Substitutions in a minibinder against a Streptomyces DUF6193 protein

The target is a DUF6193 family natural product biosynthesis protein from Streptomyces.

Target sequence: MERSQEEAWAETLEASRPPHENDWDAAFWPLLEAASHNELFRSMYPWRSMNQFYPSEVDDMRDRHEPFPSIAAGLGGYSVMAHPVTSGILLFETTDPTEAVRFAAEKILRIIGETRHP

Starting minibinder sequence: MSEETREEIRKKLKNYLWVVLRFAPSEKFGPEDVTDELLNKYADKLIEKYPDELEEYVDDPFEIEDMIKEVLQ

Folding the sequences together gives this model.
Amino acid sequence: MERSQEEAWAETLEASRPPHENDWDAAFWPLLEAASHNELFRSMYPWRSMNQFYPSEVDDMRDRHEPFPSIAAGLGGYSVMAHPVTSGILLFETTDPTEAVRFAAEKILRIIGETRHP
Amino acid sequence: MSEETREEIRKKLKNYLWVVLRFAPSEKFGPEDVTDELLNKYADKLIEKYPDELEEYVDDPFEIEDMIKEVLQ
């Protein structure tokens, strides 16, 4: 049975909580925490691959087909990347994880409005 | 794998590796070392090692994550 979004967030936050032993996890945590306070992101599933956060409407990575941006975390800050990440298209870059989340959320809402409002 | 498909996969891998590596220093190199030559090197290693998997899954970061990690170690 599929987890609720709230269950997924609780698991993800607990698994990612400090202390961290590497720079990737340490840089990722502020992004995850900022996303956890955003209403849109809380209504979705919080997926991670390497240094990248992938918000998704489904609790199954193999069924994830939304054209939503991802957010890459690291030593230099946060980059909002266009879907697919293999295109290499940077949409926005900032040192503030809250700004990255806000920008990504605005893009996601616009994508949802464009694809679901014929 | 055709040469055209191989080159398309190579470009996608380089873009992905750039996203991963520009922020995430490793024992082998720091952020300043992420050159086109380094990206070519690892993209080619990935294609050599995982050609069938990449032909099918290159656009799915969750499917290729372990392949990427193995080559970067």
């Amino acid at each position: 049975m599929e987890r609720s979004q709230e269950e997924a967030w609780a698991e993800t936050l607990e698994a990612s909580r400090p202390p961290h032993e590497n720079d990737w996890d340490a840089a990722f945590w502020p992004l995850l925490e900022a996303a956890s306070h955003n209403e849109l992101f809380r209504s979705m599933y919080p997926w991670r691959s390497m240094n990248q956060f992938y918000p998704s409407e489904v609790d199954d990575m193999r069924d994830r087909h939304e054209p939503f941006p991802s957010i890459a975390a690291g030593l230099g800050g946060y980059s909002v990347m266009a879907h697919p990440v293999t295109s290499g298209i940077l949409l926005f870059e900032t040192t503030d994880p809250t700004e990255a989340v806000r920008f990504a959320a605005e893009k996601i809402l616009r994508i949802i409005g464009e694809t679901r409002h014929p | 794998m055709s040469e055209e498909t191989r080159e398309e996969i190579r470009k996608k891998l380089k873009n992905y590796l750039w996203v991963v590596l520009r922020f995430a220093p490793s024992e082998k190199f720091g952020p300043e070392d992420v050159t086109d030559e380094l990206l070519n090197k690892y993209a080619d290693k990935l294609i050599e090692k995982y050609p069938d998997e990449l032909e099918e899954y290159v656009d799915d970061p969750f499917e290729i994550e372990d392949m990427i990690k193995e080559v970067l170690q």

All structures and binding effects described here are predicted by computation, not measured.

The first mutant, F23T/A24W/K69M, has higher predicted affinity than its parent, the starting design. At the end of binder helix 1, Phe23 lies along target Gly74, Gly76, Gly77 and Ser79, with a backbone hydrogen bond to Leu75. Thr23 instead hydrogen-bonds to target Asn51 and touches Ala72. The binder's new Trp24 meets the target's own Trp24, as the alanine does, while Met69 keeps target Met50 and also reaches that tryptophan. Added nonpolar contact may help, but no substitution is isolated. This mutant becomes the parent.

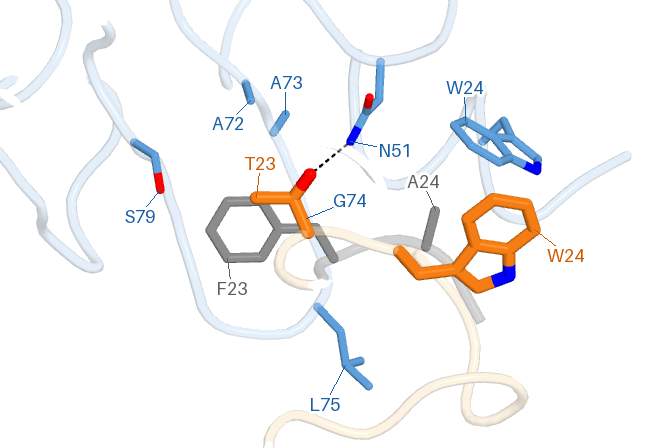
F23T and A24W near target Trp24, Asn51, Ala72 and Leu75, with old side chains gray, new ones orange and target residues blue. The close-ups each come from a single predicted structure, whose polar contacts are dashed; the discussion ignores those that don't recur across predictions.

The model says Y16Q/S26W greatly weakens the interface. Binder Tyr16, in helix 1, rests against target Met50 and Val85, which glutamine only grazes. In the following loop, binder Ser26 contacts target Asp23, whereas tryptophan finds no stable partner. Removing an aromatic ring from between nonpolar side chains is a plausible cost, although either substitution could contribute.

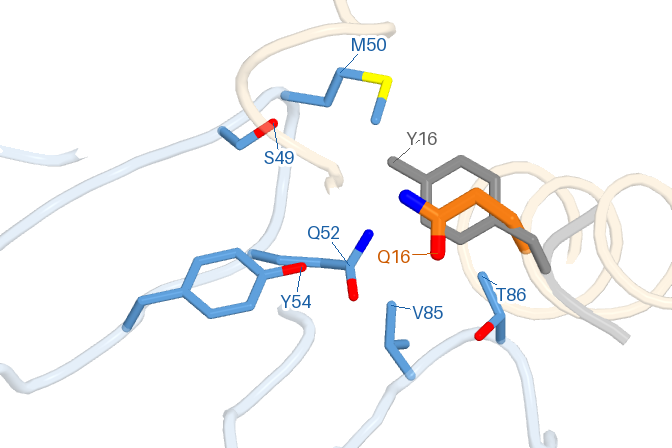
Y16Q beside target Met50, Gln52, Tyr54 and Val85.

It would seem that N15M leaves predicted affinity far lower. Binder Asn15, in helix 1, hydrogen-bonds to the backbone of target Thr86 and Ser87. Methionine still lies against the same loop, but it cannot replace the amide's bonds. This suggests that the exposed backbone needs a polar partner and that covering it is not enough.

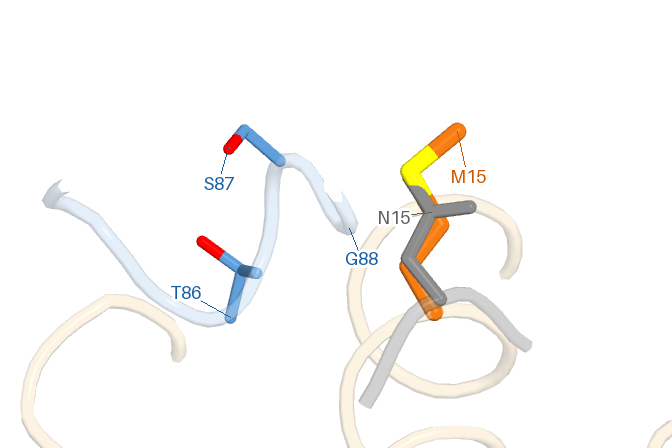
N15M at target Thr86, Ser87 and Gly88.

Binding is evaluated for W24S/S26H, which is predicted to hurt it. Binder Ser24 still touches target Trp24 and adds a hydrogen bond to target Asn51, but binder Thr23 loses its backbone bond to that asparagine. His26 gives up the serine's contact with target Asp23. The new bond apparently does not make up for these losses and the smaller side chain.

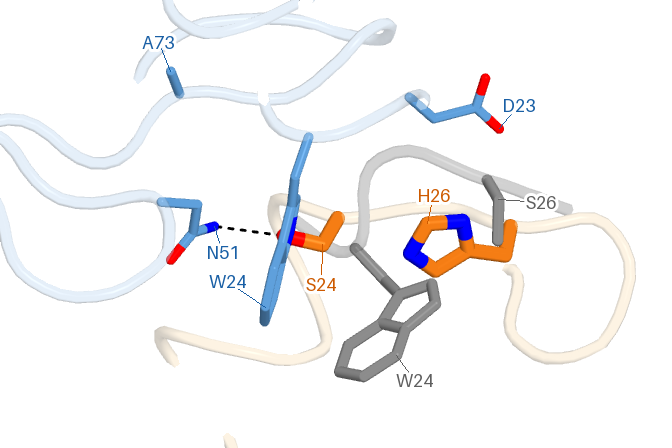
W24S and S26H with target Asp23, Trp24 and Asn51.

F62D is flagged for a large predicted loss of affinity. Binder Phe62, in helix 4, sits among target Trp47, Arg48, Ser49, Tyr54 and Met61, and aspartate retains only Met61. A short, charged side chain probably leaves this largely nonpolar site unfilled and is costly to remove from water.

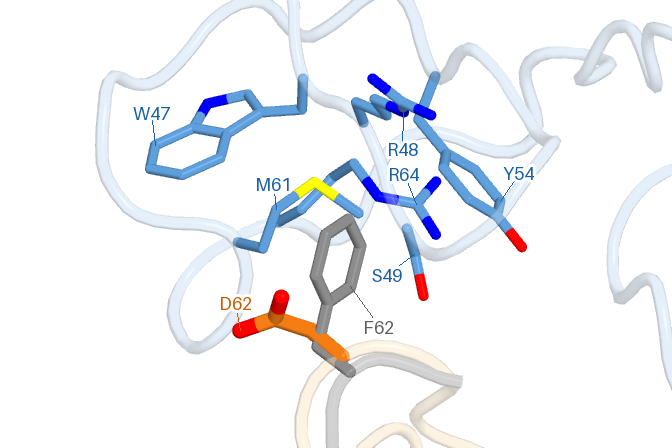
F62D among target Trp47, Arg48, Ser49, Tyr54 and Met61.

The N15G/R22F mutant has much lower computed affinity than the parent. Glycine removes the hydrogen bonds from binder Asn15 to target Thr86 and Ser87, and binder Asp59 also loses its bond to Thr86. Farther along helix 1, phenylalanine removes both the salt bridge from Arg22 to target Glu93 and its hydrogen bond to target Ser79. The shares of the two substitutions cannot be separated here.

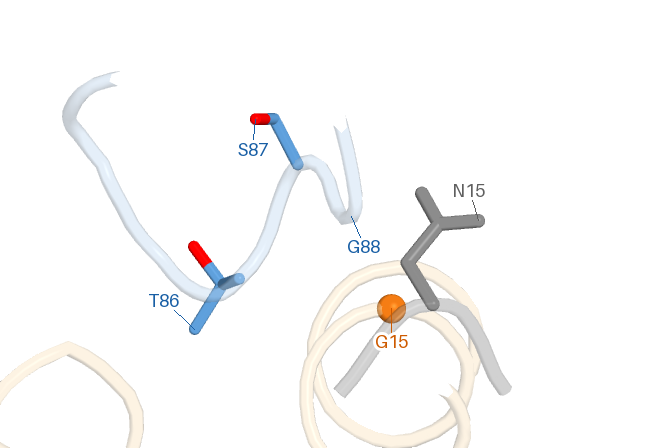
N15G facing target Thr86, Ser87 and Gly88.

According to the model, R22Y weakens the interface. The binder's tyrosine touches target Glu93 and hydrogen-bonds to it, but the salt bridge and the bond to target Ser79 are gone. A neutral hydroxyl appears to be an incomplete replacement for a positive charge next to this carboxylate.

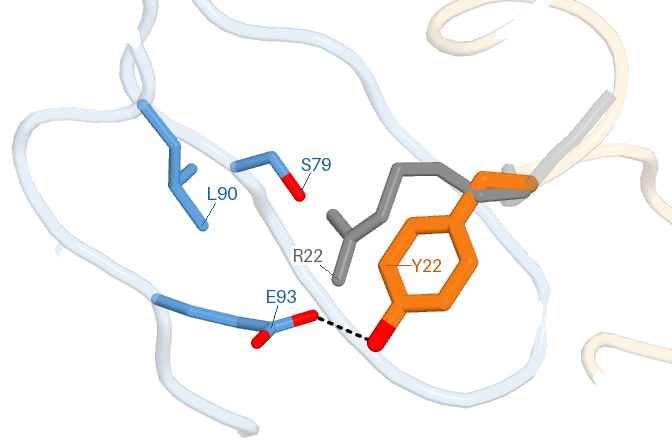
R22Y near target Ser79, Leu90 and Glu93.

T23H/P25F appears to leave predicted affinity about where it was. Binder His23 exchanges the threonine's bonds to target Asn51 for bonds to target Ser79 and the Gly77 backbone, and lies along Ala72 to Gly74. In the binder loop, Pro25 touches target Asp23 and Trp24, while Phe25 touches Asp23, Gly74 and Leu75. The old and new contacts may be of similar worth, and the parent is retained.

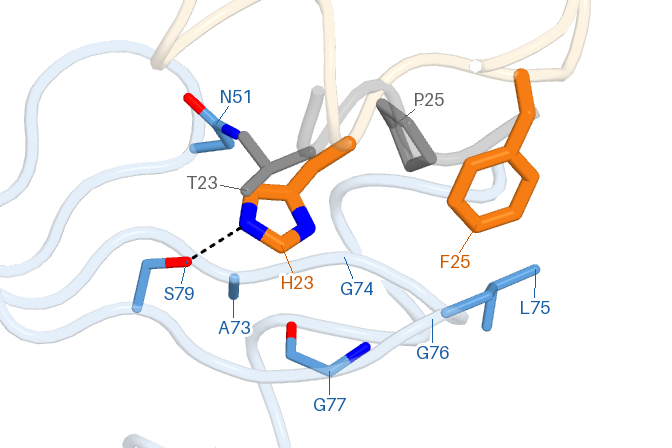
T23H and P25F with target Asn51, Gly74, Leu75, Gly77 and Ser79.

On evaluation, V19I/E27K is predicted to help binding. In helix 1, binder Val19 contacts target Met81 and Val85, whereas isoleucine contacts Ala72 and Met81. Binder Trp18 also gains target Met81, although binder Arg22 loses its bond to target Ser79. Binder loop position 27 only brushes target Leu75 with either charge. A fuller nonpolar fit at position 19 is a reasonable explanation, but a charge effect is not excluded. Both substitutions pass into the new parent.

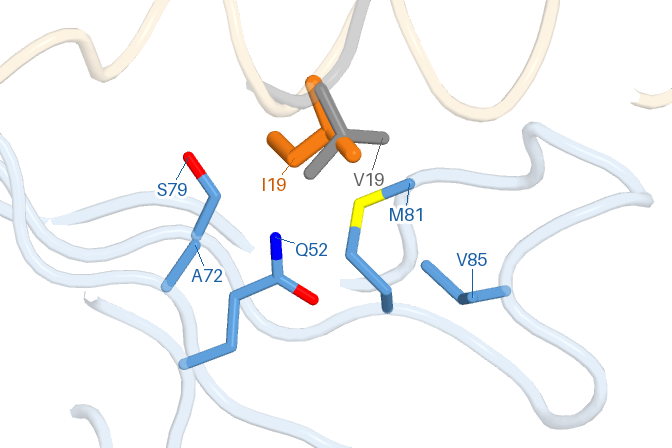
V19I beside target Ala72, Met81 and Val85.

K11R/M69K is flagged for a predicted drop in affinity. Binder Lys11, in helix 1, has no lasting target contact, and arginine scarcely reaches target Thr86. Restoring binder Lys69 keeps target Met50 but gives up target Trp24, while binder Thr23 loses target Ala72 and its backbone bond to Asn51. Methionine may suit the nonpolar patch better than lysine, although the pair does not isolate this.

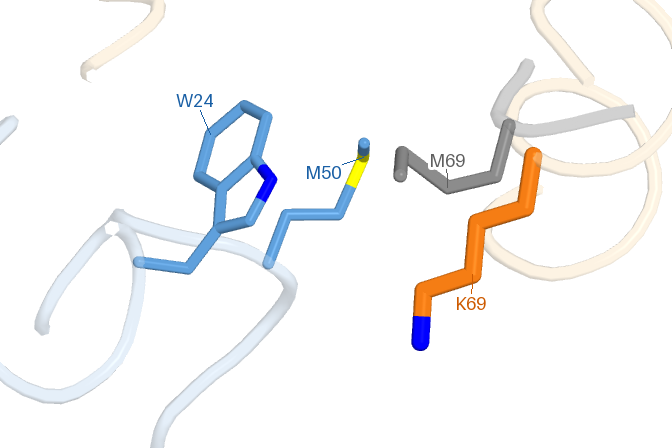
M69K next to target Trp24 and Met50.

The I19L/R22H mutant has predicted affinity similar to the parent's. Binder Leu19 keeps target Ala72 and Met81 and adds Val85, and binder Tyr16 gains a hydrogen bond to target Gln52. His22 replaces the salt bridge to target Glu93 with a hydrogen bond, and binder Trp18 loses target Met81 and Leu90. The substitutions could be individually neutral or could offset each other. The parent is unchanged.

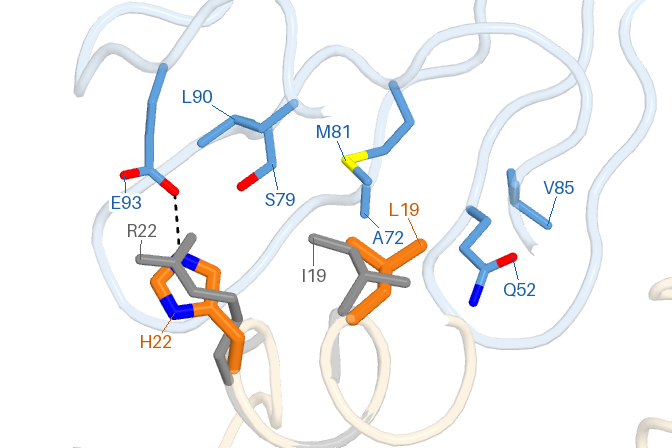
I19L and R22H with target Gln52, Ala72, Met81, Val85 and Glu93.

The model indicates that F62S sharply weakens the interface. Like aspartate, serine at this binder position keeps target Met61 and loses Trp47, Arg48, Ser49 and Tyr54. Because serine is uncharged, the missing ring is a likelier common cause than charge.

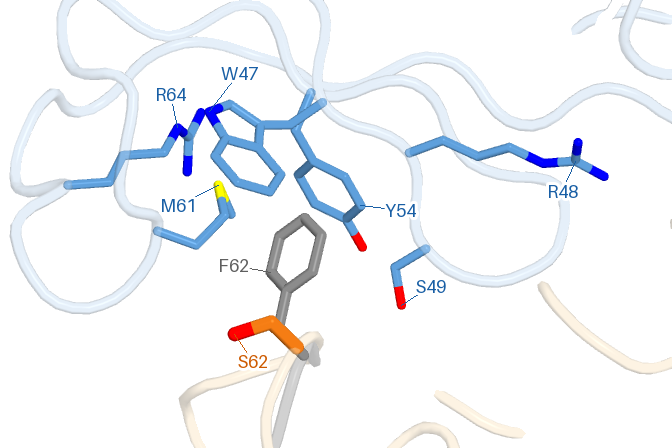
F62S among target Trp47, Arg48, Tyr54 and Met61.

It would seem that R22F alone leaves computed affinity much lower. The binder's phenylalanine makes no persistent target contact, so target Glu93 loses its salt bridge, and binder Trp18 loses target Met81 and Leu90. The milder penalty for tyrosine, in an earlier parent, suggests that even a neutral hydrogen bond to Glu93 has some value.

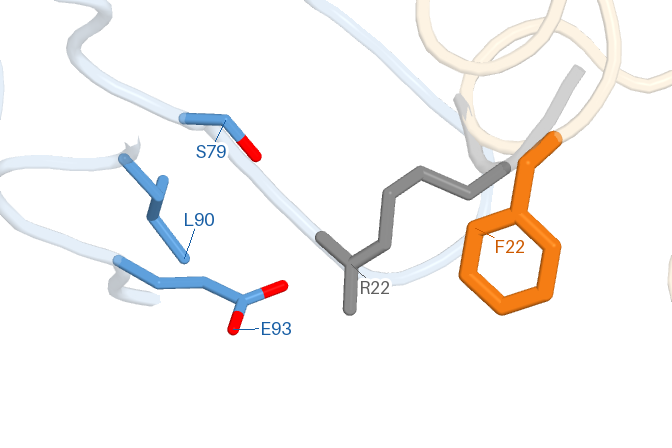
R22F near target Ser79, Leu90 and Glu93.

Binding is evaluated for I19L alone, which is predicted to improve it. Like isoleucine, leucine contacts target Ala72 and Met81, so its own partners do not explain the gain. Nearby, binder Tyr16 gains contact and a hydrogen bond with target Gln52, and binder Arg22 regains its bond to target Ser79. Leucine branches farther from the backbone and generally favors helices, which may help its neighbors settle. The result also implies that R22H offsets this benefit in the double mutant. I19L is carried forward into the parent.

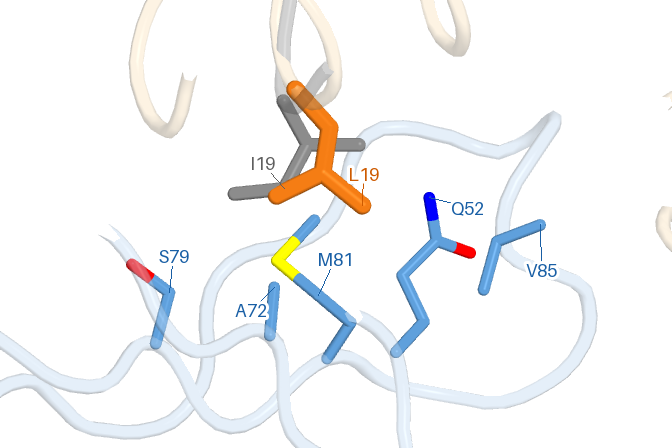
I19L with target Gln52, Ala72, Ser79 and Met81.

F62L draws a flag for an expected loss of affinity. In this parent, binder Phe62 contacts target Trp47, Arg48, Ser49, Tyr54, Met61 and Arg64, and leucine holds only Met61. The penalty is milder than those for aspartate or serine in earlier parents. Nonpolar bulk may compensate in part, but the site seems to prefer a broad, flat ring.

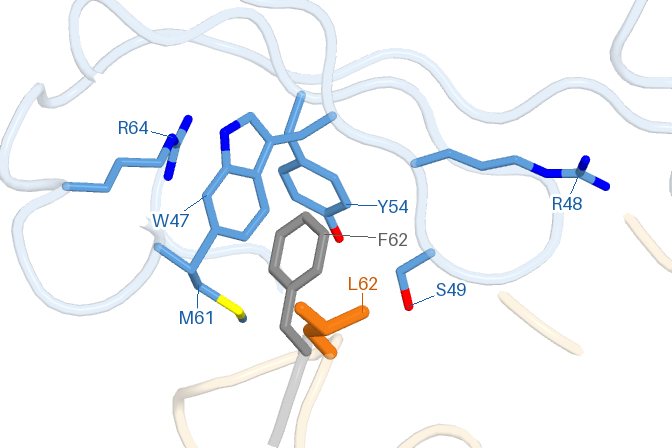
F62L among target Trp47, Tyr54, Met61 and Arg64.

The W24Y/F62V mutant falls far below the parent in predicted affinity. Binder Tyr24 stays against target Trp24 and adds Asn51, although binder Thr23 loses its backbone bond to that asparagine. Binder Val62 reaches only target Trp47 and Met61. The single mutants at position 62 make valine the likelier cause, leaving the effect of tyrosine unresolved.

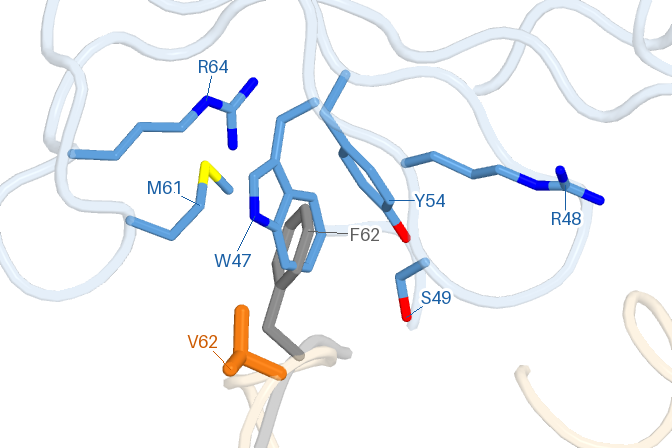
F62V beside target Trp47, Ser49, Tyr54 and Met61.

In the model, W24G/P25F weakens the interface severely. Binder Gly24 loses contact with target Trp24, and binder Phe25 lies against target Trp24, Met50 and Asn51, giving up the proline's contact with Asp23. Binder Thr23 loses target Ala72 and trades its backbone bond to Asn51 for one to Leu75. Since P25F is tolerated alongside T23H, the cost may come from removing the tryptophan, or from loosening the loop by adding glycine while removing proline.

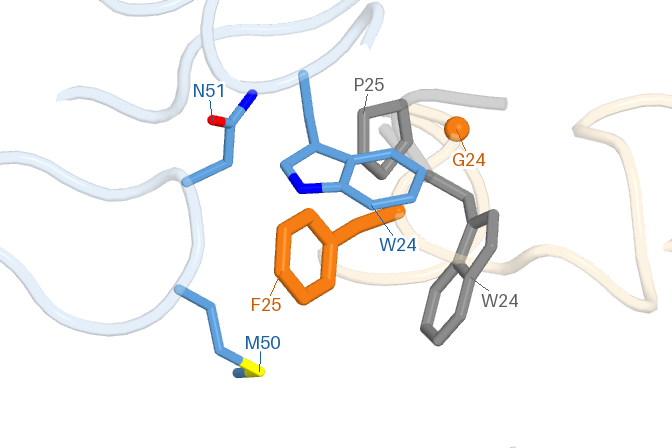
W24G and P25F near target Trp24, Met50 and Asn51, with the old binder laid onto the new pose.

Y16L appears to leave modelled affinity far lower. The binder's leucine keeps target Val85 but loses Met50 and Gln52, including the hydrogen bond to the latter. Binder Thr23 again loses target Ala72 and its backbone bond to Asn51. Together with the earlier glutamine mutant, this suggests that the position benefits from tyrosine's combination of reach, aromatic surface and polar tip.

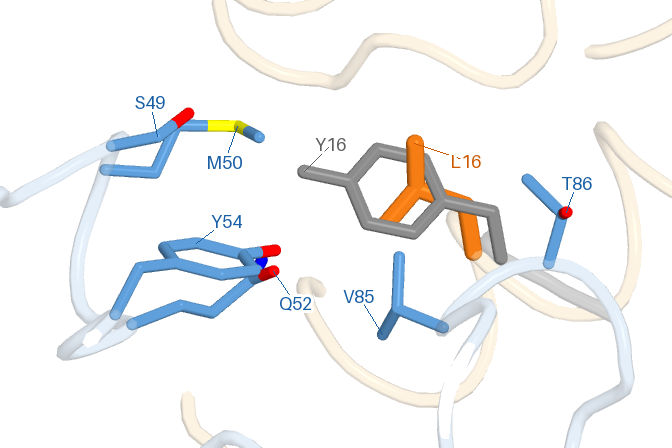
Y16L beside target Met50, Gln52 and Val85.

When evaluated, E63K/E65R is predicted neither to help nor to hurt binding appreciably. In helix 4, binder Glu63 has no stable target partner, and lysine only skims target Arg62. Binder Arg65 keeps target Met50 but loses the glutamate's contact and hydrogen bond with Ser49. Binder Val20 and Ile68 gain contact with target Met50, which may compensate. The parent is retained.

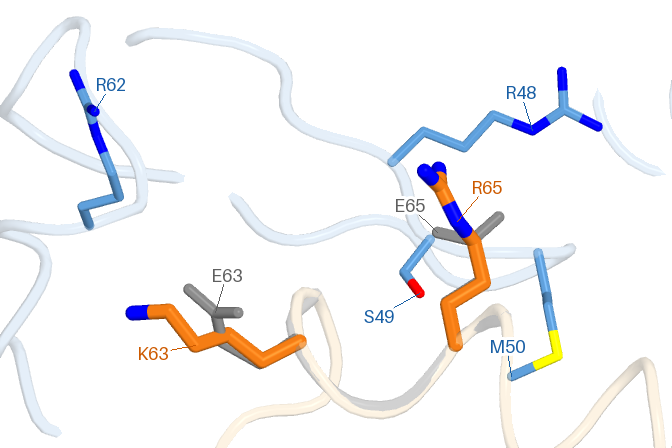
E63K and E65R near target Arg48, Ser49, Met50 and Arg62.

The best design overall carries V19L, F23T, A24W, E27K and K69M relative to the start. It is predicted to bind far better than the starting design, and its interface is modelled with confidence.

Final sequence: MSEETREEIRKKLKNYLWLVLRTWPSKKFGPEDVTDELLNKYADKLIEKYPDELEEYVDDPFEIEDMIMEVLQ

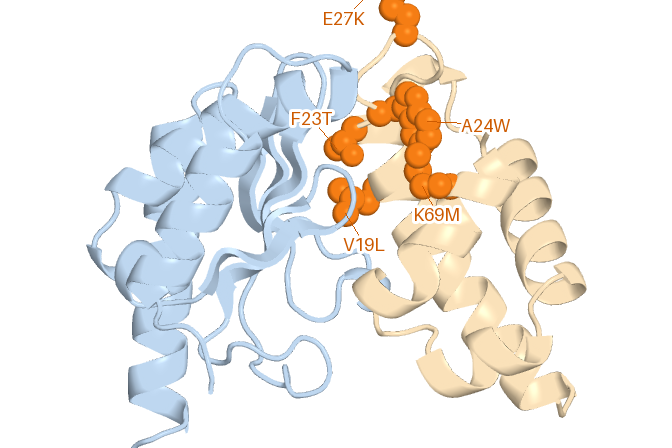
The final complex, with the target pale blue, the binder pale orange and side chains that differ from the start as orange spheres.

The predictions favor a binder that keeps Asn15, Tyr16, Arg22 and Phe62, each supported by single substitutions. Position 15 calls for an amide that bonds to the backbone of target Thr86 and Ser87. Position 16 suits an aromatic ring that spans target Met50 and Val85 and can hydrogen-bond to Gln52. Position 22 does best with a long, positive side chain for target Glu93 and Ser79, and position 62 with an aromatic ring against target Trp47, Tyr54 and Met61. At binder position 19, leucine is preferred to isoleucine against target Ala72 and Met81.

With less certainty, because they change only in combinations, the predictions also favor binder Thr23 for hydrogen bonds to target Asn51, and the large nonpolar side chains of binder Trp24 and Met69 around the target's Trp24. Binder positions 63 and 65 tolerate a joint charge reversal. The predictions argue against small, polar or aliphatic replacements for binder Phe62, shorter side chains at 16, loss of hydrogen bonding at 15 and uncharged rings at 22, and more tentatively against small residues at 24 or bulky ones at 26.